The starting design is a 66-residue helical minibinder, modelled with its first and third helices against the strands and loops of a mucin-binding protein from Lactobacillus. All structures and outcomes here are computed predictions, with no experiment to confirm them.

The target sequence is: MEEISRDKVVTQVIHYVYEDGSTAKPDHVSVNLVFHQNGVKNMATGEEIWDGEWTKTQTFVTVVSPVIEGYTADRLEVGPYDITVTNDNYEDNLNKEDTV

The starting binder is: DREQEFIQELQRLQNRLQAGDDASEIAREFRELVQEVLEEELDEEFERQFRVNAEALREALEEARQ

Predicted complex (target, then binder):
Amino acid sequence: MEEISRDKVVTQVIHYVYEDGSTAKPDHVSVNLVFHQNGVKNMATGEEIWDGEWTKTQTFVTVVSPVIEGYTADRLEVGPYDITVTNDNYEDNLNKEDTV
Amino acid sequence: DREQEFIQELQRLQNRLQAGDDASEIAREFRELVQEVLEEELDEEFERQFRVNAEALREALEEARQ
Repeated sequence: MEEISRDKVVTQVIHYVYEDGSTAKPDHVSVNLVFHQNGVKNMATGEEIWDGEWTKTQTFVTVVSPVIEGYTADRLEVGPYDITVTNDNYEDNLNKEDTV
Repeated sequence: DREQEFIQELQRLQNRLQAGDDASEIAREFRELVQEVLEEELDEEFERQFRVNAEALREALEEARQ
């Protein structure tokens, strides 16, 4: 048995647009979240066993919408989002993308 | 959870910088946060994660202060 590991990186992007779809403010690109899991591999069979615990749930904290002249945000804030990674959702797209 | 709190503090500093708050004050708070992380002797994997994210914020702060 050999020790193995894997990571999941989850990102958040917020777009700020006027009603006509043009950019009101450059995107907010949040500090990303990184999750880690340990496992073992049977080198004789190639079987991988991902029985290590994933990094615990992490949160994208609330991002308050900016005040911009001529712009009225659809939402006063985005988030918070609690992100949990499991063996079941590891291959899923967990990233957050919002347009305000 | 101590590690999650550190990541959330980075996020809050980033949010304040993007909101136009004082970059010099944010830079001071950023340095204090980094020092606190180093003093905690946290998990090696977390320290690598934190360093990558902190580097990105450090670069943004350097640009904002010019």

On helix 1, Gln8 and Gln11 rest on the target's Val61, and Gln11 also hydrogen-bonds to the backbone of target Thr59 and Val61. Binder Gln14 bonds to the backbone of target Val29 and Val31, while binder Asn15 and Gln18 engage target His28. On helix 3, Glu45 lies against the target's His36, Gln49 against its Val34, and Asn53 against its Val31 and Asn32. Each variant makes replacements in the reference, the best binder so far, and succeeds it only by outperforming it.

What does Ile7Leu do on helix 1? It is expected to hurt. Isoleucine grazes target Leu33, whereas leucine grazes target Gln58. Nearby, binder Gln14 loses its backbone hydrogen bonds, although Asn15 and Gln18 gain some contact. Moving a side-chain branch may be enough to disturb the neighbouring polar contacts.

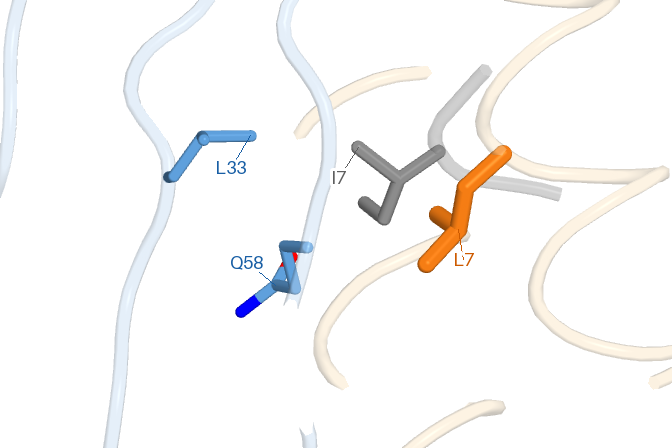
Ile7Leu beside target Leu33 and Gln58, with the old side chain in gray, the new one in orange and target residues in blue. The close-ups each come from a single predicted structure, whose polar contacts are dashed; the text counts only contacts that most of the models share.

How does Glu45Lys + Asn53Asp fare on helix 3? The pair underperforms in silico. Lysine forms a salt bridge with target Asp7 and a hydrogen bond to target His36. Aspartate keeps contact with target Val31 but loses asparagine's bonds to target Asn32, and its side chain lacks the amide's hydrogen-bond donor. That loss may outweigh the salt bridge, but the effects are not separated.

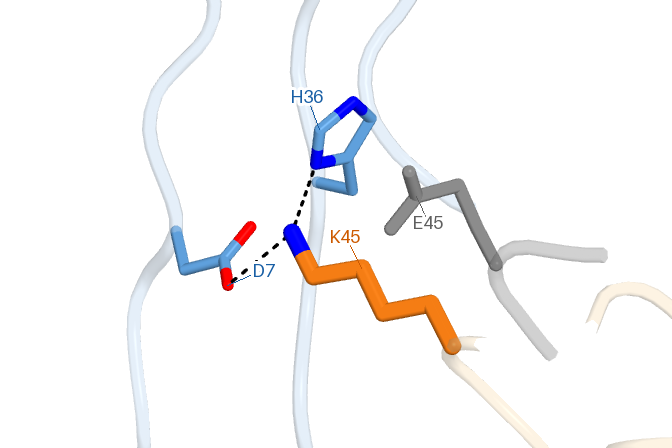
Glu45Lys with target Asp7 and His36.

What comes of Gln18Lys + Glu45Ile + Asn53Ala? This variant is predicted to be harmful, and its position on the target becomes uncertain. It removes the side chains that bonded to target His28 and Asn32 and leaned on target His36. With both helices changed, no single replacement can be blamed.

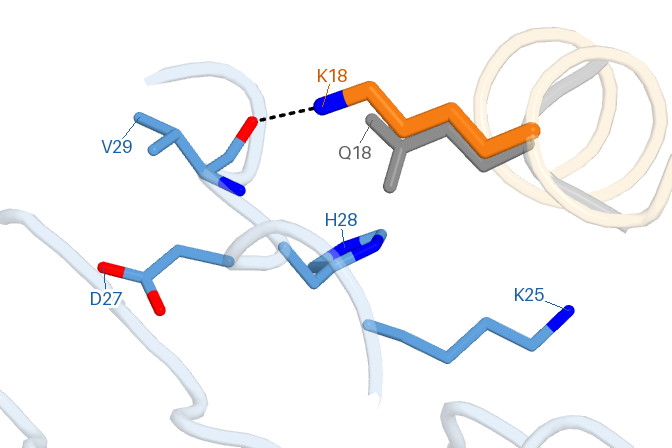
Gln18Lys with target Lys25, Asp27, His28 and Val29.

And Gln18Lys + Glu45Gly + Asn53Leu? These are expected to hurt badly, and no reliable complex emerges. The same polar side chains are gone, and glycine tends to destabilize helices, which could contribute to the larger setback.

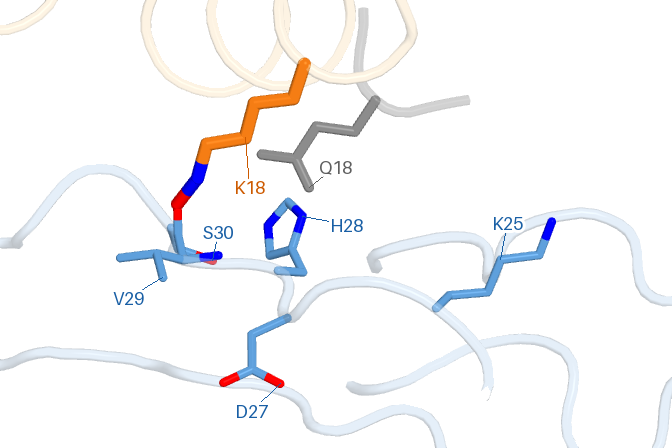
Gln18Lys near target Lys25 and the stretch from Asp27 to Ser30.

What about Asn53Thr alone? It underperforms in silico. Threonine still meets target Val31 but makes no hydrogen bonds to the side chain or backbone of target Asn32. In this setting, the shorter residue seems to give up those bonds for nothing in return.

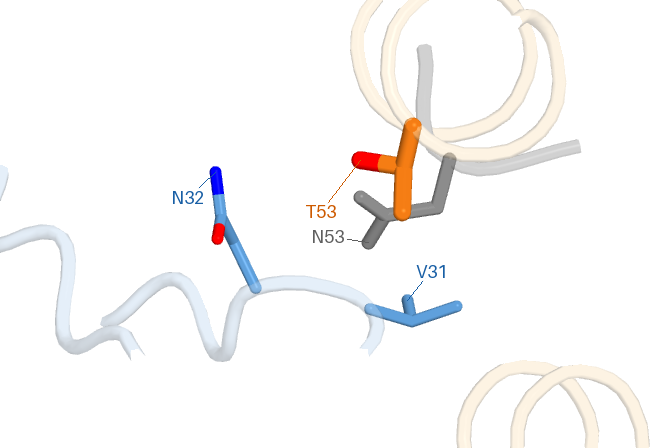
Asn53Thr with target Val31 and Asn32.

How does the binder respond to Gln11Tyr? The replacement is predicted to be very harmful, leaving no dependable placement. Glutamine fits between target Val31 and Val61 while its amide bonds to the target backbone. A rigid aromatic ring probably cannot reproduce that arrangement, even with a hydroxyl at its tip.

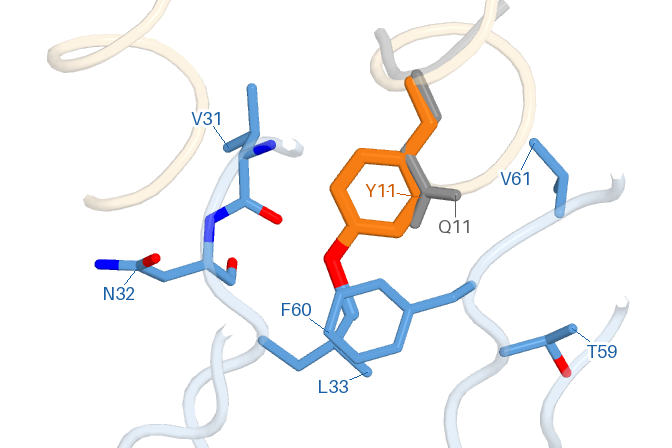
Gln11Tyr among target Val31, Leu33, Thr59, Phe60 and Val61.

What follows from Gln18Phe + Asn53Val? The combination is expected to hurt, and the docking is unresolved. Neither new side chain can make the hydrogen bonds its predecessor offered, to target His28 and Asn32 respectively. Either change, or both, could be responsible.

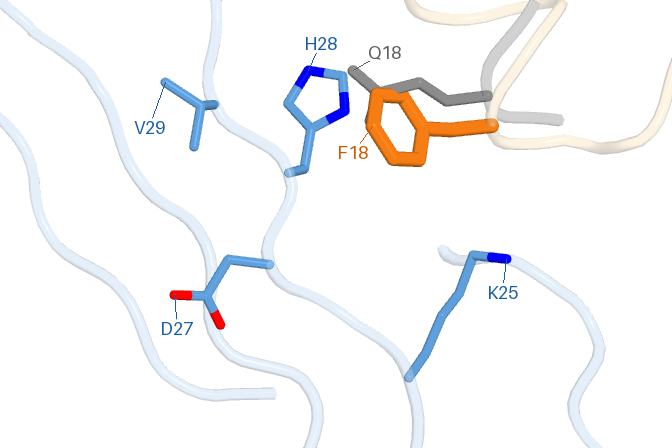
Gln18Phe with target Lys25, Asp27, His28 and Val29.

What does Asp1Leu do at the binder's N-terminus? It underperforms in silico and has no settled pose. Aspartate only brushes target Lys56, so the contacts explain little. Losing a negative charge that suits both a nearby lysine and the start of a helix is one possibility.

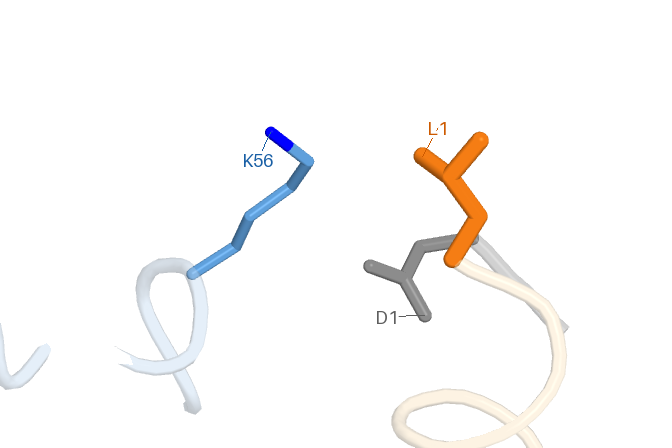
Asp1Leu with target Lys56.

How does Gln4Met + Leu10Tyr compare on helix 1? It is expected to hurt severely, with no trustworthy arrangement of the chains. Gln4 only skims target Thr57 to Thr59, and Leu10 only skims target Val31. Such light contacts do not account for the drop, though tyrosine's bulk might disturb the helix's seating.

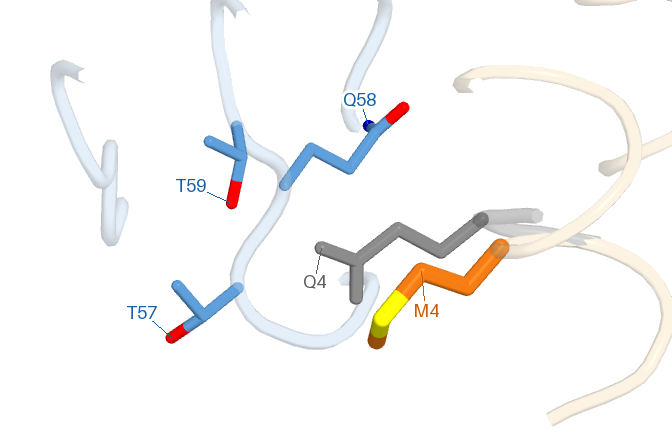
Gln4Met with target Thr57, Gln58 and Thr59.

What happens with Gln14Asn + Asn53Thr? The pair outperforms in silico and becomes the reference. The shorter Asn14 keeps the backbone bond to target Val29 and rests on target Val31 instead of bonding to it. Binder Asn15 now lies against target His28, and binder Gln18 gains bonds to target Lys25 and Val29, although Gln49 leaves target Val34. Since Thr53 alone was unfavorable, the gain probably depends on Asn14, perhaps because it lets helix 1 settle against the target loop.

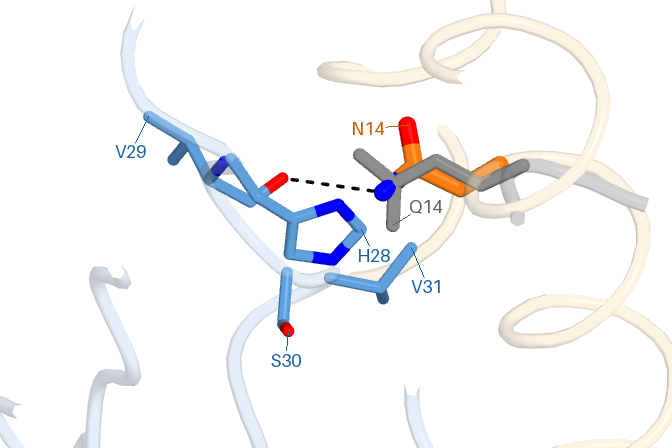
Gln14Asn with target His28, Val29, Ser30 and Val31.

From this reference, what does Asn14Ile do? It is predicted to be very harmful. The binder shifts, and isoleucine, which cannot replace the side-chain bond to target Val29's backbone, ends up grazing target Val61. Binder Asn15 loses target His28, and binder Gln18 loses target Lys25. A branched nonpolar group seems poorly suited to this exposed backbone.

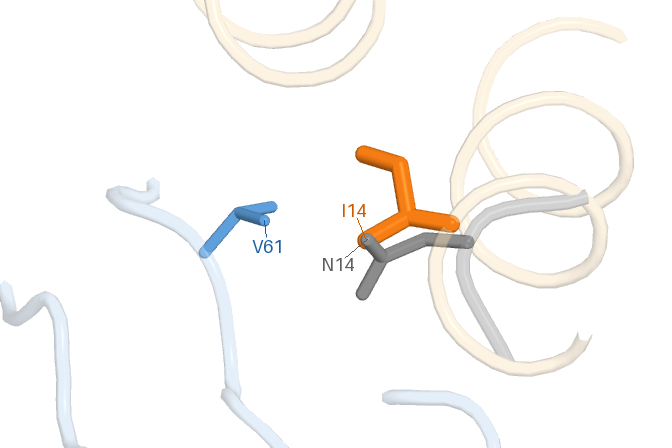
Asn14Ile with target Val61, the old binder laid onto the new pose.

What is the effect of Asn14Ser + Asn15Tyr? It is predicted to be harmless, but brings no advance, so the reference stays. Serine has only faint contact with target Val29 and Val31. Tyrosine trades the hydrogen bond to target His28 for packing against His28 and Val63 and a bond to the backbone of target Val64. Binder Gln18 loses some of its hold on the loop, so gains and losses may cancel.

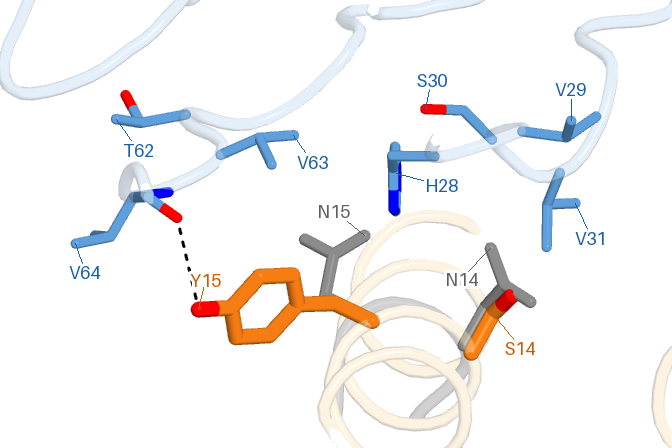
Asn15Tyr and Asn14Ser with target His28 to Val31 and Thr62 to Val64.

Where does Gln11Phe + Arg12Tyr + Gln18Ile lead? It underperforms by a wide margin in silico, with no credible docking. The amides that bonded to the backbone of target Thr59, Val61 and Val29 are gone, while Arg12 had only skirted target Val61. Phe11 is a plausible cause given the Tyr11 result, but it is not isolated.

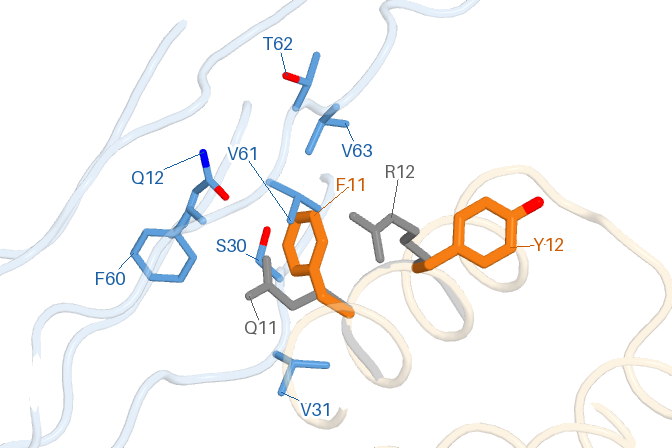
Gln11Phe and Arg12Tyr near target Val31, Phe60, Val61 and Thr62, the variant laid onto the earlier design's pose.

What about Gln11Trp by itself? It is expected to hurt greatly, and the binder's placement is again uncertain. Tryptophan substitutes a broad ring for the slender amide that bonded to target Thr59 and Val61. Every aromatic tried here accompanies a large loss, suggesting that the site needs glutamine's shape and bonding more than added hydrophobic surface.

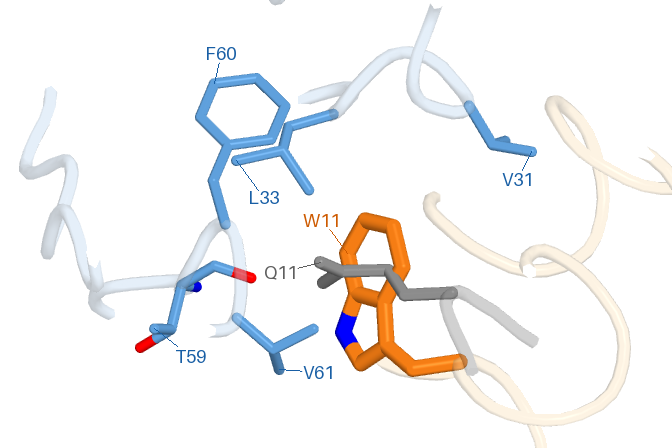
Gln11Trp among target Val31, Leu33, Thr59, Phe60 and Val61.

How does Gln8Glu + Asn14Gln + Thr53Gln perform? It is predicted to be strongly harmful. Glu8 still rests on target Val61, Gln14 recovers its original backbone bonds, and Gln53 bonds to the backbone of target Asn32. However, binder Asn15 no longer lies against target His28, and binder Gln18 loses target Val29. The longer residue 14 may unseat these neighbours, and charge beside a valine may be costly, but the contacts do not explain so large a drop.

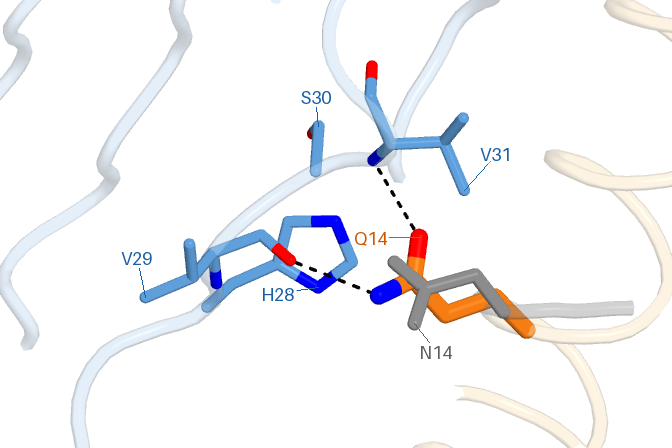
Asn14Gln with target His28, Val29, Ser30 and Val31.

What results from Asn14Ser + Arg48Tyr + Thr53Val? This variant is expected to help and becomes the reference. Ser14 makes only light contact, and Tyr48 makes none consistently, where arginine had brushed target Asp7 and His36. Valine exchanges threonine's hydroxyl for a methyl group and meets target Val34 as well as Val31. Binder Gln11 gains packing with target Val31, and binder Arg12 with target Val61. A closer nonpolar fit is a plausible reason, though no replacement can be credited alone.

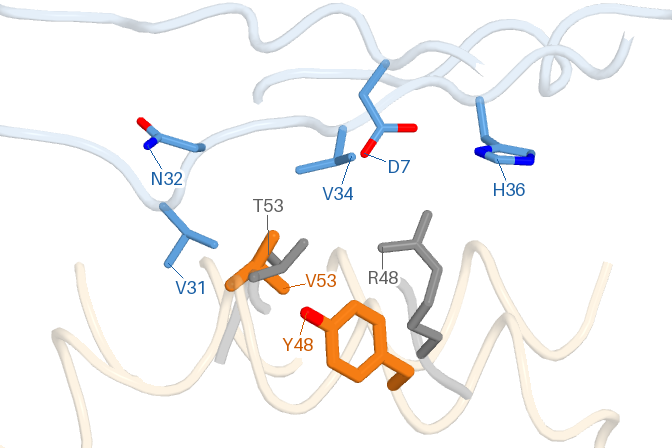
Thr53Val and Arg48Tyr with target Asp7, Val31, Asn32, Val34 and His36.

What does Tyr48Arg do in this background? It is predicted to be helpful and is kept. Arginine forms a salt bridge with target Asp7, where tyrosine had no lasting partner, and binder Val53 gains contact with target Asn32. The attraction apparently outweighs binder Glu45 coming close to the similarly charged Asp7. This also suggests that the preceding gain came from Ser14, Val53 or both, despite Tyr48.

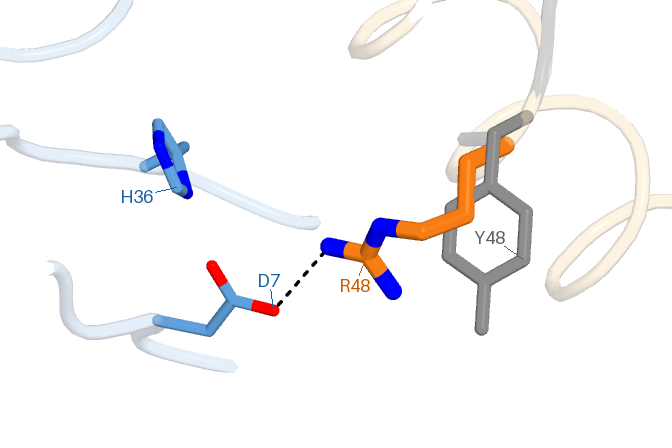
Tyr48Arg with target Asp7 and His36.

This variant is the best overall. It differs from the start only by Gln14Ser + Asn53Val, yet far outperforms it in silico and has a confidently predicted interface.

Its sequence is: DREQEFIQELQRLSNRLQAGDDASEIAREFRELVQEVLEEELDEEFERQFRVVAEALREALEEARQ

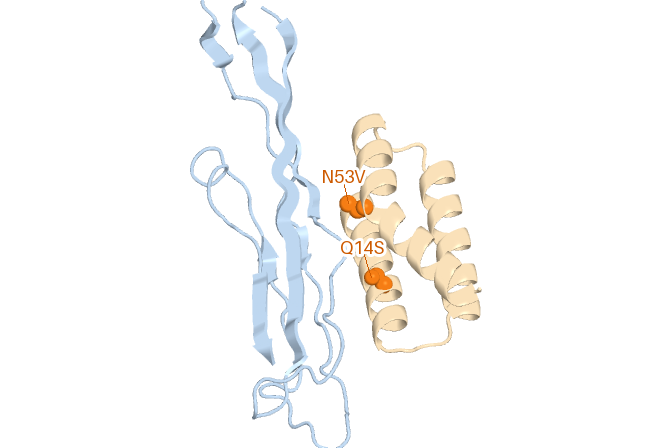
The whole final complex, with the target in pale blue, the binder in pale orange and side chains that differ from the start as orange spheres.

For this target, the predictions favor a first helix that combines backbone hydrogen bonds with packing against valines. Keep binder Gln11 between target Val31 and Val61, flanked by Gln8, Leu10 and Arg12. Position 14 appears to suit a small polar residue, serine or asparagine. Binder Asn15 and Gln18 hold the loop around target His28. Tyrosine is tolerated at 15 alongside Ser14, while every variant replacing Gln18 fares worse, though always with other changes present.

On helix 3, the predictions favor Arg48 opposite target Asp7, with Glu45 against target His36 and Gln49 against target Val34. Position 53 depends on its setting: asparagine beats threonine in the starting design, but valine against target Val31 and Asn32 features in the best one, together with Ser14. They argue against aromatics at 11, isoleucine at 14 and tyrosine at 48, and against assuming that lightly contacting residues such as Asp1 and Ile7 are free to change.